# Mutations in a nanobody against a *Microbacterium* DUF3263 domain-containing protein

Target, a DUF3263 domain-containing protein from *Microbacterium*: MPAPTVQQLLDFEAAHADGLGDIEGEIRRMLGIPPARYFQLLMRAAATMEGQAHDAITAHRILRQIATSRATAAPSPGRAGPRGARS

Starting nanobody, numbered sequentially along the chain: QVQLQESGGGLVQAGGSLRLSCAASGGTVIIYDVGWFRQAPGKEREFVAASLWIGGSTYYADSVRGRFTISRDNAKNTVYLEMNSLKPEDTAVYYCAARRPFQGSPSRPDRYRFWGQGTQVTVSS

Computed backbone of the complex, before any changes:
């Protein structure tokens, strides 16, 4: 069984972005991979030119949240963590 | 479907410490963002702390920063909230909650699909 394509990963993410439903079960049933693997592949898919050309809105949302998480190690003037911060 | 159960609440004097546990079952806590919220009588539920799946990033409300620490034990499928230097203002029912990754700000309770039943923390002066 072939691995999910960049397009399939981003289409799945777009369809399930609202957080409703059983994401663990849906990933296993629909994509046939472990959920932790899905999120790793999704991050890679969002970073590709193919992924961004396919669904720029979903890809940029993922990339922004990756960058925000990485930036917690950077010095912030007098603030830590998101309280009213952008996602 | 994941289910969450809090424990570790109780009565403690101001300046004291407690550790809350959020044990997950029916699902794997590792793949979720986990947040702690609290609600005092007559008040709105407020954000306390979160541990996000991505990068293991942690976030804290200003009122608890430096006093509370969120952590995970993936082998036990459990998330902890260590609460130090407790104040009477920390008195509340504490809830753990889980959401799928990539949902934006962790402080929004409407983004959390799964909720525990809550554990009471009472800090006496």
């Amino acid at each position: 069984m072939p691995a999910p394509t960049v397009q399939q990963l981003l289409d799945f993410e777009a369809a399930h972005a609202d957080g409703l439903g059983d994401i663990e079960g849906e990933i296993r049933r629909m994509l046939g991979i472990p959920p932790a693997r899905y999120f790793q592949l999704l991050m890679r898919a969002a970073a590709t030119m193919e992924g961004q050309a396919h669904d720029a809105i979903t890809a940029h949302r993922i990339l922004r949240q990756i960058a925000t998480s990485r930036a917690t190690a950077a010095p912030s003037p007098g603030r830590a963590g998101p309280r009213g911060a952008r996602s | 479907q994941v289910q969450l159960q809090e424990s570790g609440g109780g009565l403690v004097q101001a300046g004291g410490s407690l550790r809350l546990s959020c044990a997950a079952s029916g699902g794997t806590v590792i793949i979720y963002d986990v947040g702690w919220f609290r609600q005092a009588p007559g008040k709105e539920r407020e954000f306390v702390a979160a541990s996000l799946w991505i990068g293991g990033s942690t976030y804290y409300a200003d009122s608890v920063r430096g006093r509370f620490t969120i952590s995970r034990d993936n082998a036990k499928n459990t998330v902890y909230l260590e609460m130090n230097s407790l104040k009477p203002e920390d008195t509340a029912v504490y809830y753990c909650a889980a959401r799928r990754p990539f949902q934006g700000s962790p402080s929004r309770p409407d983004r959390y699909r799964f909720w525990g039943q809550g554990t009471q923390v009472t800090v006496s002066s």

All structures and binding effects described here come from computational prediction rather than measurement.

## R100H

The first mutant carries R100H in CDR3 and is predicted to bind far worse than the starting nanobody, which serves as the template. R100 forms a salt bridge with target E13, hydrogen-bonds to the backbone of target H16 and lies against target G19 and I23. With histidine, the nanobody cannot be placed reliably on the target. This shorter, mostly uncharged side chain probably cannot replace the pairing with the glutamate.

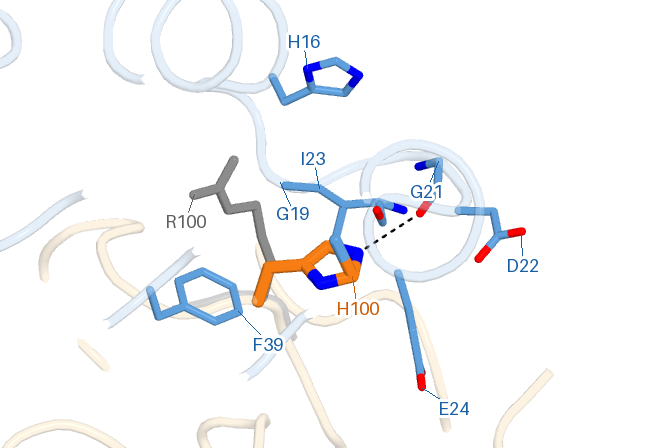
R100H, with the old side chain in gray, the new one in orange and target residues, including H16, G19 and I23, in blue. Each close-up shows one of several predicted models, with close polar atoms joined by dashes; the text goes by what most predictions agree on, which may be fewer bonds.

## S105N and P106D

Together, the CDR3 mutations S105N and P106D are expected to hurt binding. S105 has no steady partner, whereas N105 makes a backbone-to-backbone hydrogen bond with target A85 and rests against target R86. Binder W53 also gains contact with target Q40. However, the packing of P106 against target P82 gives way to an aspartate that only grazes target A85. Losing the proline's packing and rigidity may outweigh the gains, though neither mutation is tested alone.

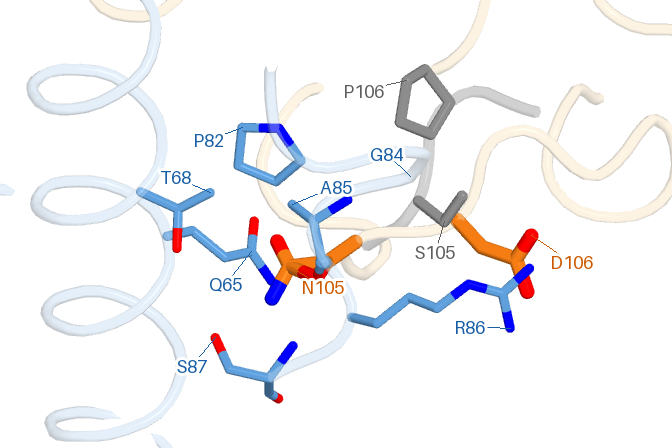
S105N and P106D, shown with target residues including P82, A85 and R86.

## W53F and G104T

A mutant combining W53F in CDR2 with G104T in CDR3 is predicted to bind worse. W53 touches target F39 and M43, while the smaller phenylalanine reaches only F39. The backbone hydrogen bond from G104 to target Q65 disappears, as does the contact of binder Y59 with target T72. Threonine may restrict a loop conformation that glycine allows, but the cost cannot be assigned to either position.

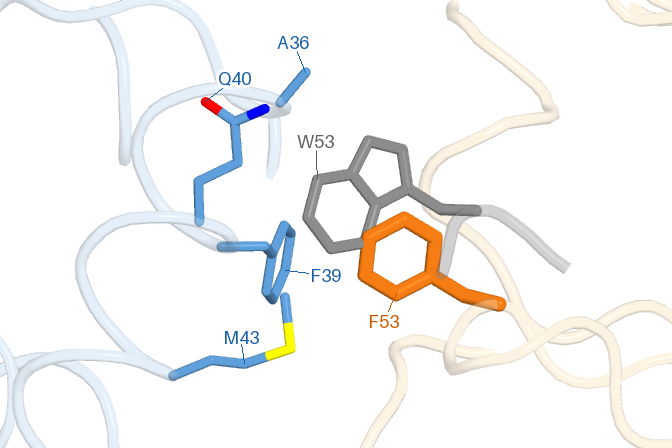
W53F beside target A36, F39, Q40 and M43.

## I31V

In CDR1, I31V is expected to hurt binding greatly. I31 sits against target E24, P35, A36 and F39. Valine, one carbon smaller, keeps the rest of this patch but misses F39. Elsewhere, binder Q103 loses its backbone hydrogen bond to target Q65, while binder W53 and R100 gain packing against target Q40 and H16, respectively. The result suggests that this position needs to cover the whole patch.

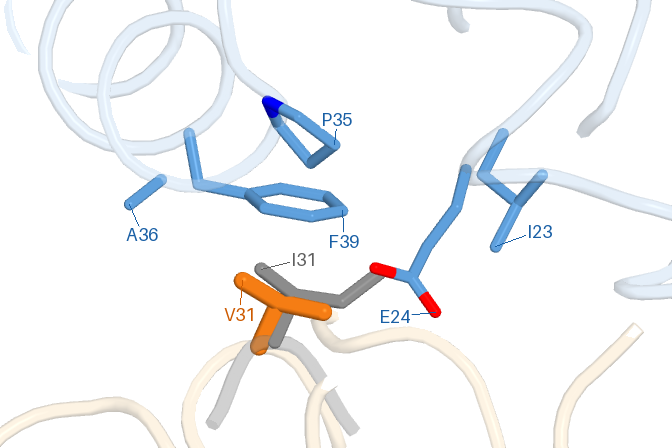
I31V with target I23, E24, P35, A36 and F39.

## G27D and S107P

With G27D in CDR1 and S107P in CDR3, the nanobody is predicted to bind far worse. In the template, G27 only brushes target E24, and S107 is similarly marginal at target G84. The mutant yields no dependable binding arrangement. Aspartate could repel target E24, or proline could distort CDR3, but such faint contacts do not establish a cause.

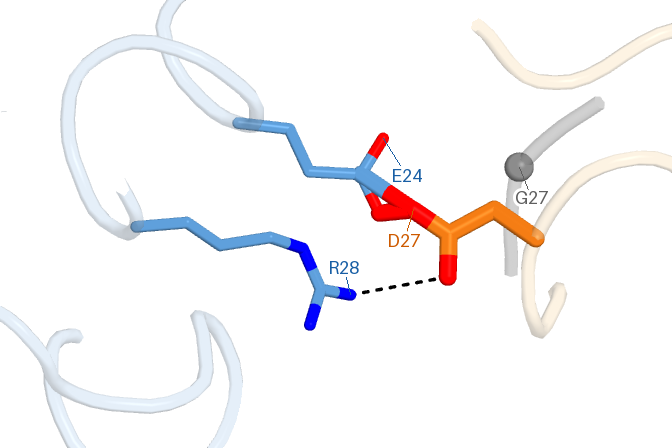
G27D near target E24 and R28.

## R100Q

The R100Q mutant is predicted to bind much worse than the template. Glutamine preserves the hydrogen bond to the backbone of target H16 and the packing against target G19 and I23, but loses the salt bridge to target E13. The nanobody also shifts, and its W53 meets target Q40. Because the other contacts at position 100 survive, the charge pairing appears to be arginine's essential contribution.

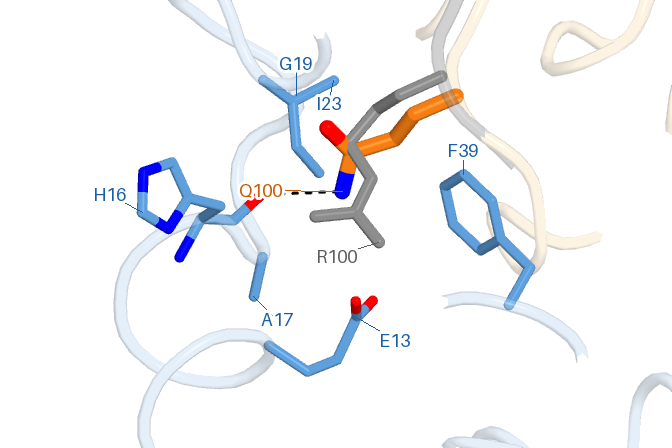
R100Q among target residues including E13, H16, G19 and I23.

## Q103R and S105A

Pairing Q103R with S105A in CDR3 is expected to hurt severely. Q103 hydrogen-bonds to the backbone of target A17 through its side chain and to target Q65 through its own backbone, while S105 has no lasting contact. No trustworthy complex emerges for the mutant. Disruption of the glutamine's bridge is a plausible cause, although an effect of alanine on the loop cannot be excluded.

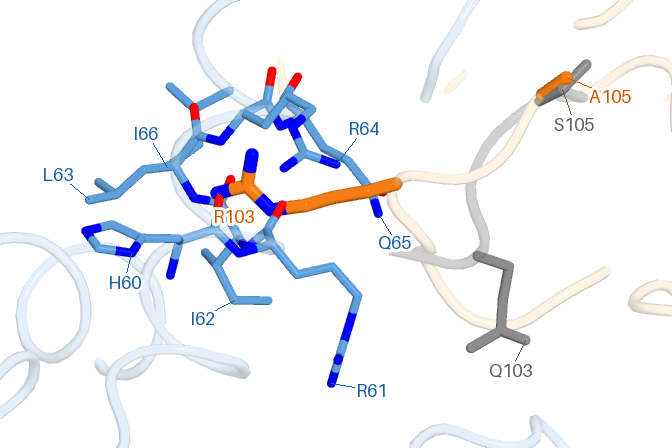
Q103R and S105A, superimposed on the template's pose, with target residues H60 through I66.

## G27I and R100S

The double mutant G27I and R100S is predicted to bind far worse. It replaces both the glycine at the edge of target E24 and the arginine paired with target E13, and its position on the target becomes uncertain. Serine lacks arginine's reach and charge, consistent with the other mutations at position 100, but the bulk added at position 27 may also contribute.

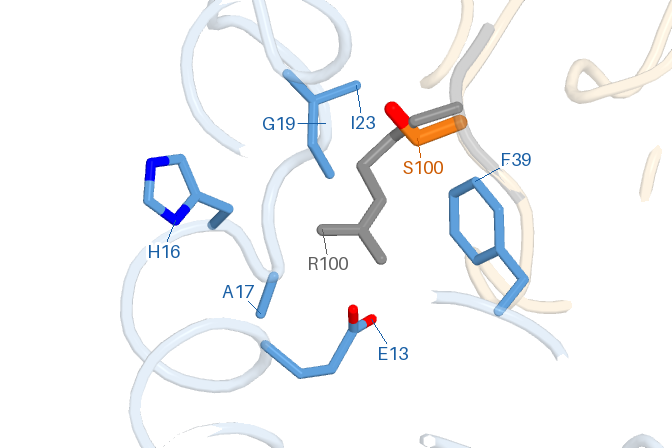
R100S with target E13, H16, A17, G19, I23 and F39.

## I31L

I31L is expected to hurt binding by a large margin. Like valine, leucine retains target E24, P35 and A36 but loses F39. Binder S57 also gives up its hydrogen bond and packing with target S69. Since leucine and isoleucine are the same size, the branching of the side chain seems to matter as well as its volume.

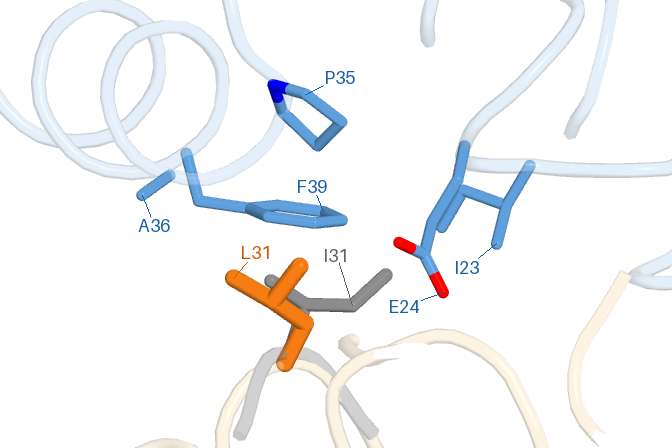
I31L beside target I23, E24, P35, A36 and F39.

## G55L and R113K

A mutant with G55L in CDR2 and R113K in CDR3 is predicted to bind better, and becomes the template. Where G55 has no stable contact, L55 lies along target Q65, I66 and S69 and hydrogen-bonds to S69 through its backbone. R113 rests on target L20, whereas K113 only skims target D18 and G19.

The nanobody shifts, so that its I54 leaves target I66 and S69 and gains F39, and its W53 loses target M43. Leucine's nonpolar cover of the target helix is a reasonable explanation for the gain, but no mutant separates it from R113K.

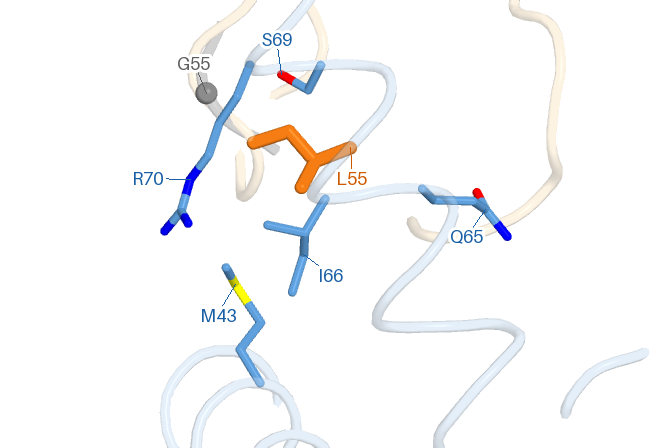
G55L with target M43, Q65, I66, S69 and R70.

## V29F

The CDR1 mutation V29F is expected to help, and is carried forward. Neither valine nor phenylalanine makes steady contact with the target. The binding position adjusts, however, and binder T28 gains a hydrogen bond to target R28. The larger side chain may act indirectly by changing how CDR1 sits.

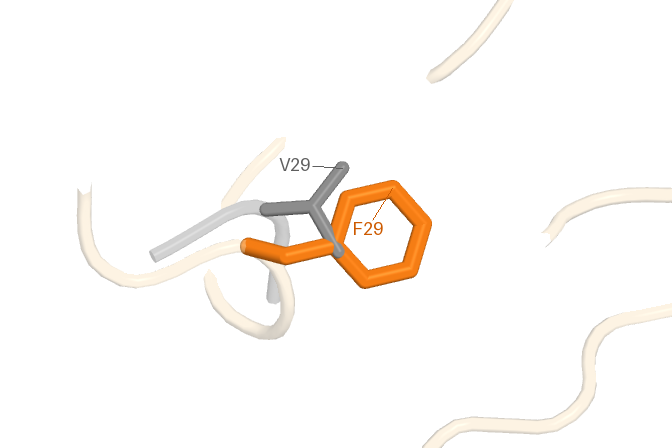
V29F, with no target residue close enough to be drawn.

## F102T

With F102T in CDR3, the nanobody is predicted to bind far worse than the updated template. F102 nestles among target F39, L42, M43, I62 and Q65, a largely hydrophobic surface formed by helices. The threonine mutant has no well-defined bound position. A small polar side chain presumably cannot fill the space that the aromatic ring occupies.

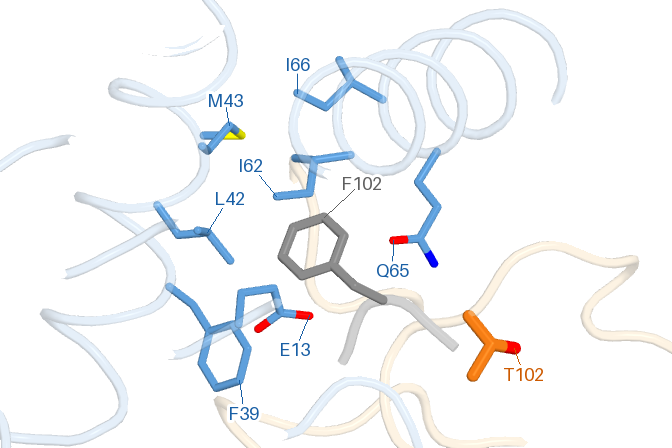
F102T among target residues including F39, L42, M43, I62 and Q65.

## Y32W and Y59E

Combining Y32W in CDR1 with Y59E in CDR2 leaves predicted binding about the same, so the template is retained. Tryptophan keeps tyrosine's hydrogen bond and packing with target E24 and also reaches target I23. Glutamate loses the hydrogen bond and packing that Y59 makes with target T72. A gain and a loss may cancel, or both mutations may matter little.

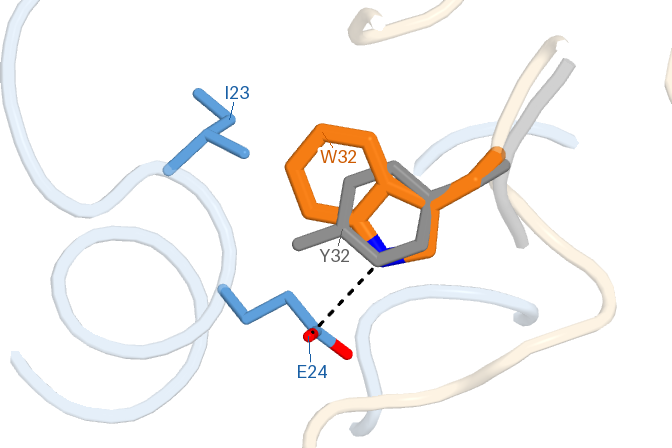
Y32W next to target I23 and E24.

## W53A

W53A in CDR2 is expected to help and joins the template. Although W53 touches target F39 and M43 in the starting complex, it has no persistent contact by this stage, and neither does alanine. The contacts therefore do not explain the gain. One possibility is that removing an unused bulky ring lets CDR2 settle more easily. The earlier W53F mutant is not directly comparable, since it also carries G104T and alters a tryptophan that is still engaged.

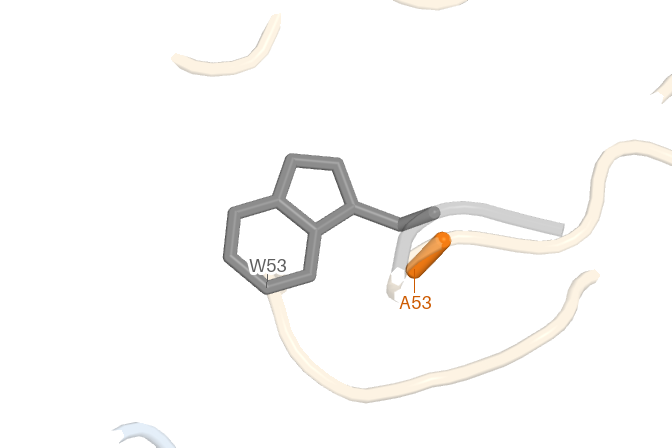
W53A, with no target residue near enough to show.

## I31S

The I31S mutant is predicted to bind far worse. Serine hydrogen-bonds to target E24 through both side chain and backbone and still touches target F39, but loses P35 and A36. As the nanobody shifts, its F102 gains a backbone hydrogen bond to target Q65, its T28 and Y32 lose hydrogen bonds to target E24, and its S57 stops packing against target S69. Touching F39 is thus apparently not enough. Of the residues tried here, only isoleucine spans the entire patch.

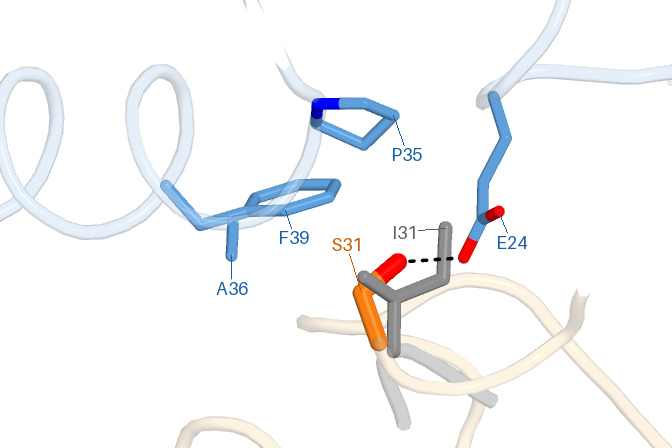
I31S with target E24, P35, A36 and F39.

## S57W and Y59S

Introduced together in CDR2, S57W and Y59S are expected to hurt binding. Tryptophan exchanges serine's hydrogen bond to target S69 for broader packing across target I66, S69 and R70. S59 hydrogen-bonds to target T72 but lacks tyrosine's packing against target T72 and G84.

In the shifted complex, binder F102 reaches target I66, and the backbone of binder G104 bonds to target S69. Meanwhile, binder I54 loses target M43, and binder L55 loses both its contact with target Q65 and its hydrogen bond to S69. The new contacts seem to displace more useful ones, though the separate effects of the mutations are unknown.

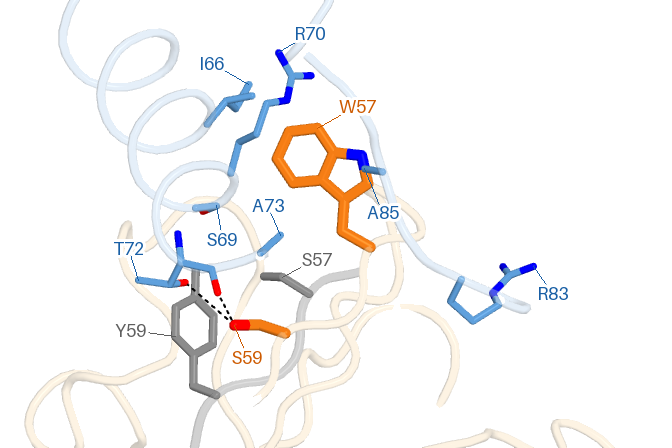
S57W and Y59S with target residues including I66, S69, R70 and T72.

## The design with V29F, W53A, G55L and R113K

The best design carries V29F, W53A, G55L and R113K. It is predicted to bind far better than the starting nanobody, and its interface is modelled with confidence.

Final sequence: QVQLQESGGGLVQAGGSLRLSCAASGGTFIIYDVGWFRQAPGKEREFVAASLAILGSTYYADSVRGRFTISRDNAKNTVYLEMNSLKPEDTAVYYCAARRPFQGSPSRPDRYKFWGQGTQVTVSS

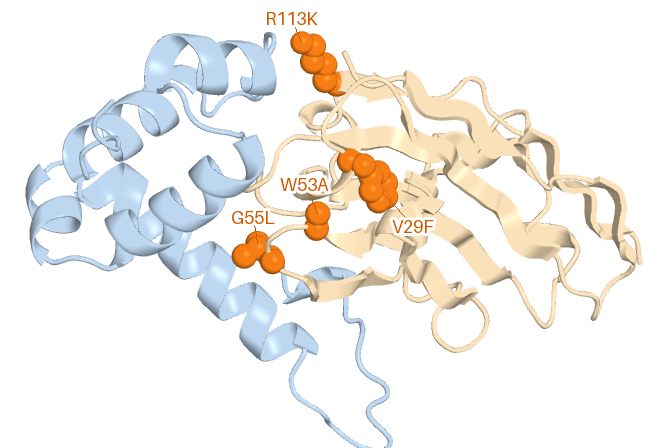
The whole final complex, with the target in pale blue, the binder in pale orange and the side chains that differ from the start as orange spheres.

## What the target wants from a binder

The predictions favor a binder anchored by R100, F102 and I31. Position 100 appears to need a long, positively charged side chain for target E13. Position 102 suits a large hydrophobic ring among target F39, L42, M43 and I62. Position 31 favors the particular shape of isoleucine across target E24, P35, A36 and F39.

Around these anchors, the favored design hydrogen-bonds to target E24 through T28 and Y32, and to target Q65 through the backbones of Q103 and G104. In CDR2, it places nonpolar I54 against target F39 and M43, leucine at position 55 (introduced with K113) along target Q65, I66 and S69, and small, polar S57 beside target S69. Away from direct contact, phenylalanine at position 29 and alanine at position 53 are expected to help in this setting.

The predictions argue against removing the charge at position 100, placing a small polar residue at 102, or shrinking or reshaping I31. Paired mutations involving binder G27, S57 or the stretch from Q103 to S107 also fare poorly, although individual responsibility is unresolved. Extra contacts are not expected to help when they come at the expense of the central packing and hydrogen bonds.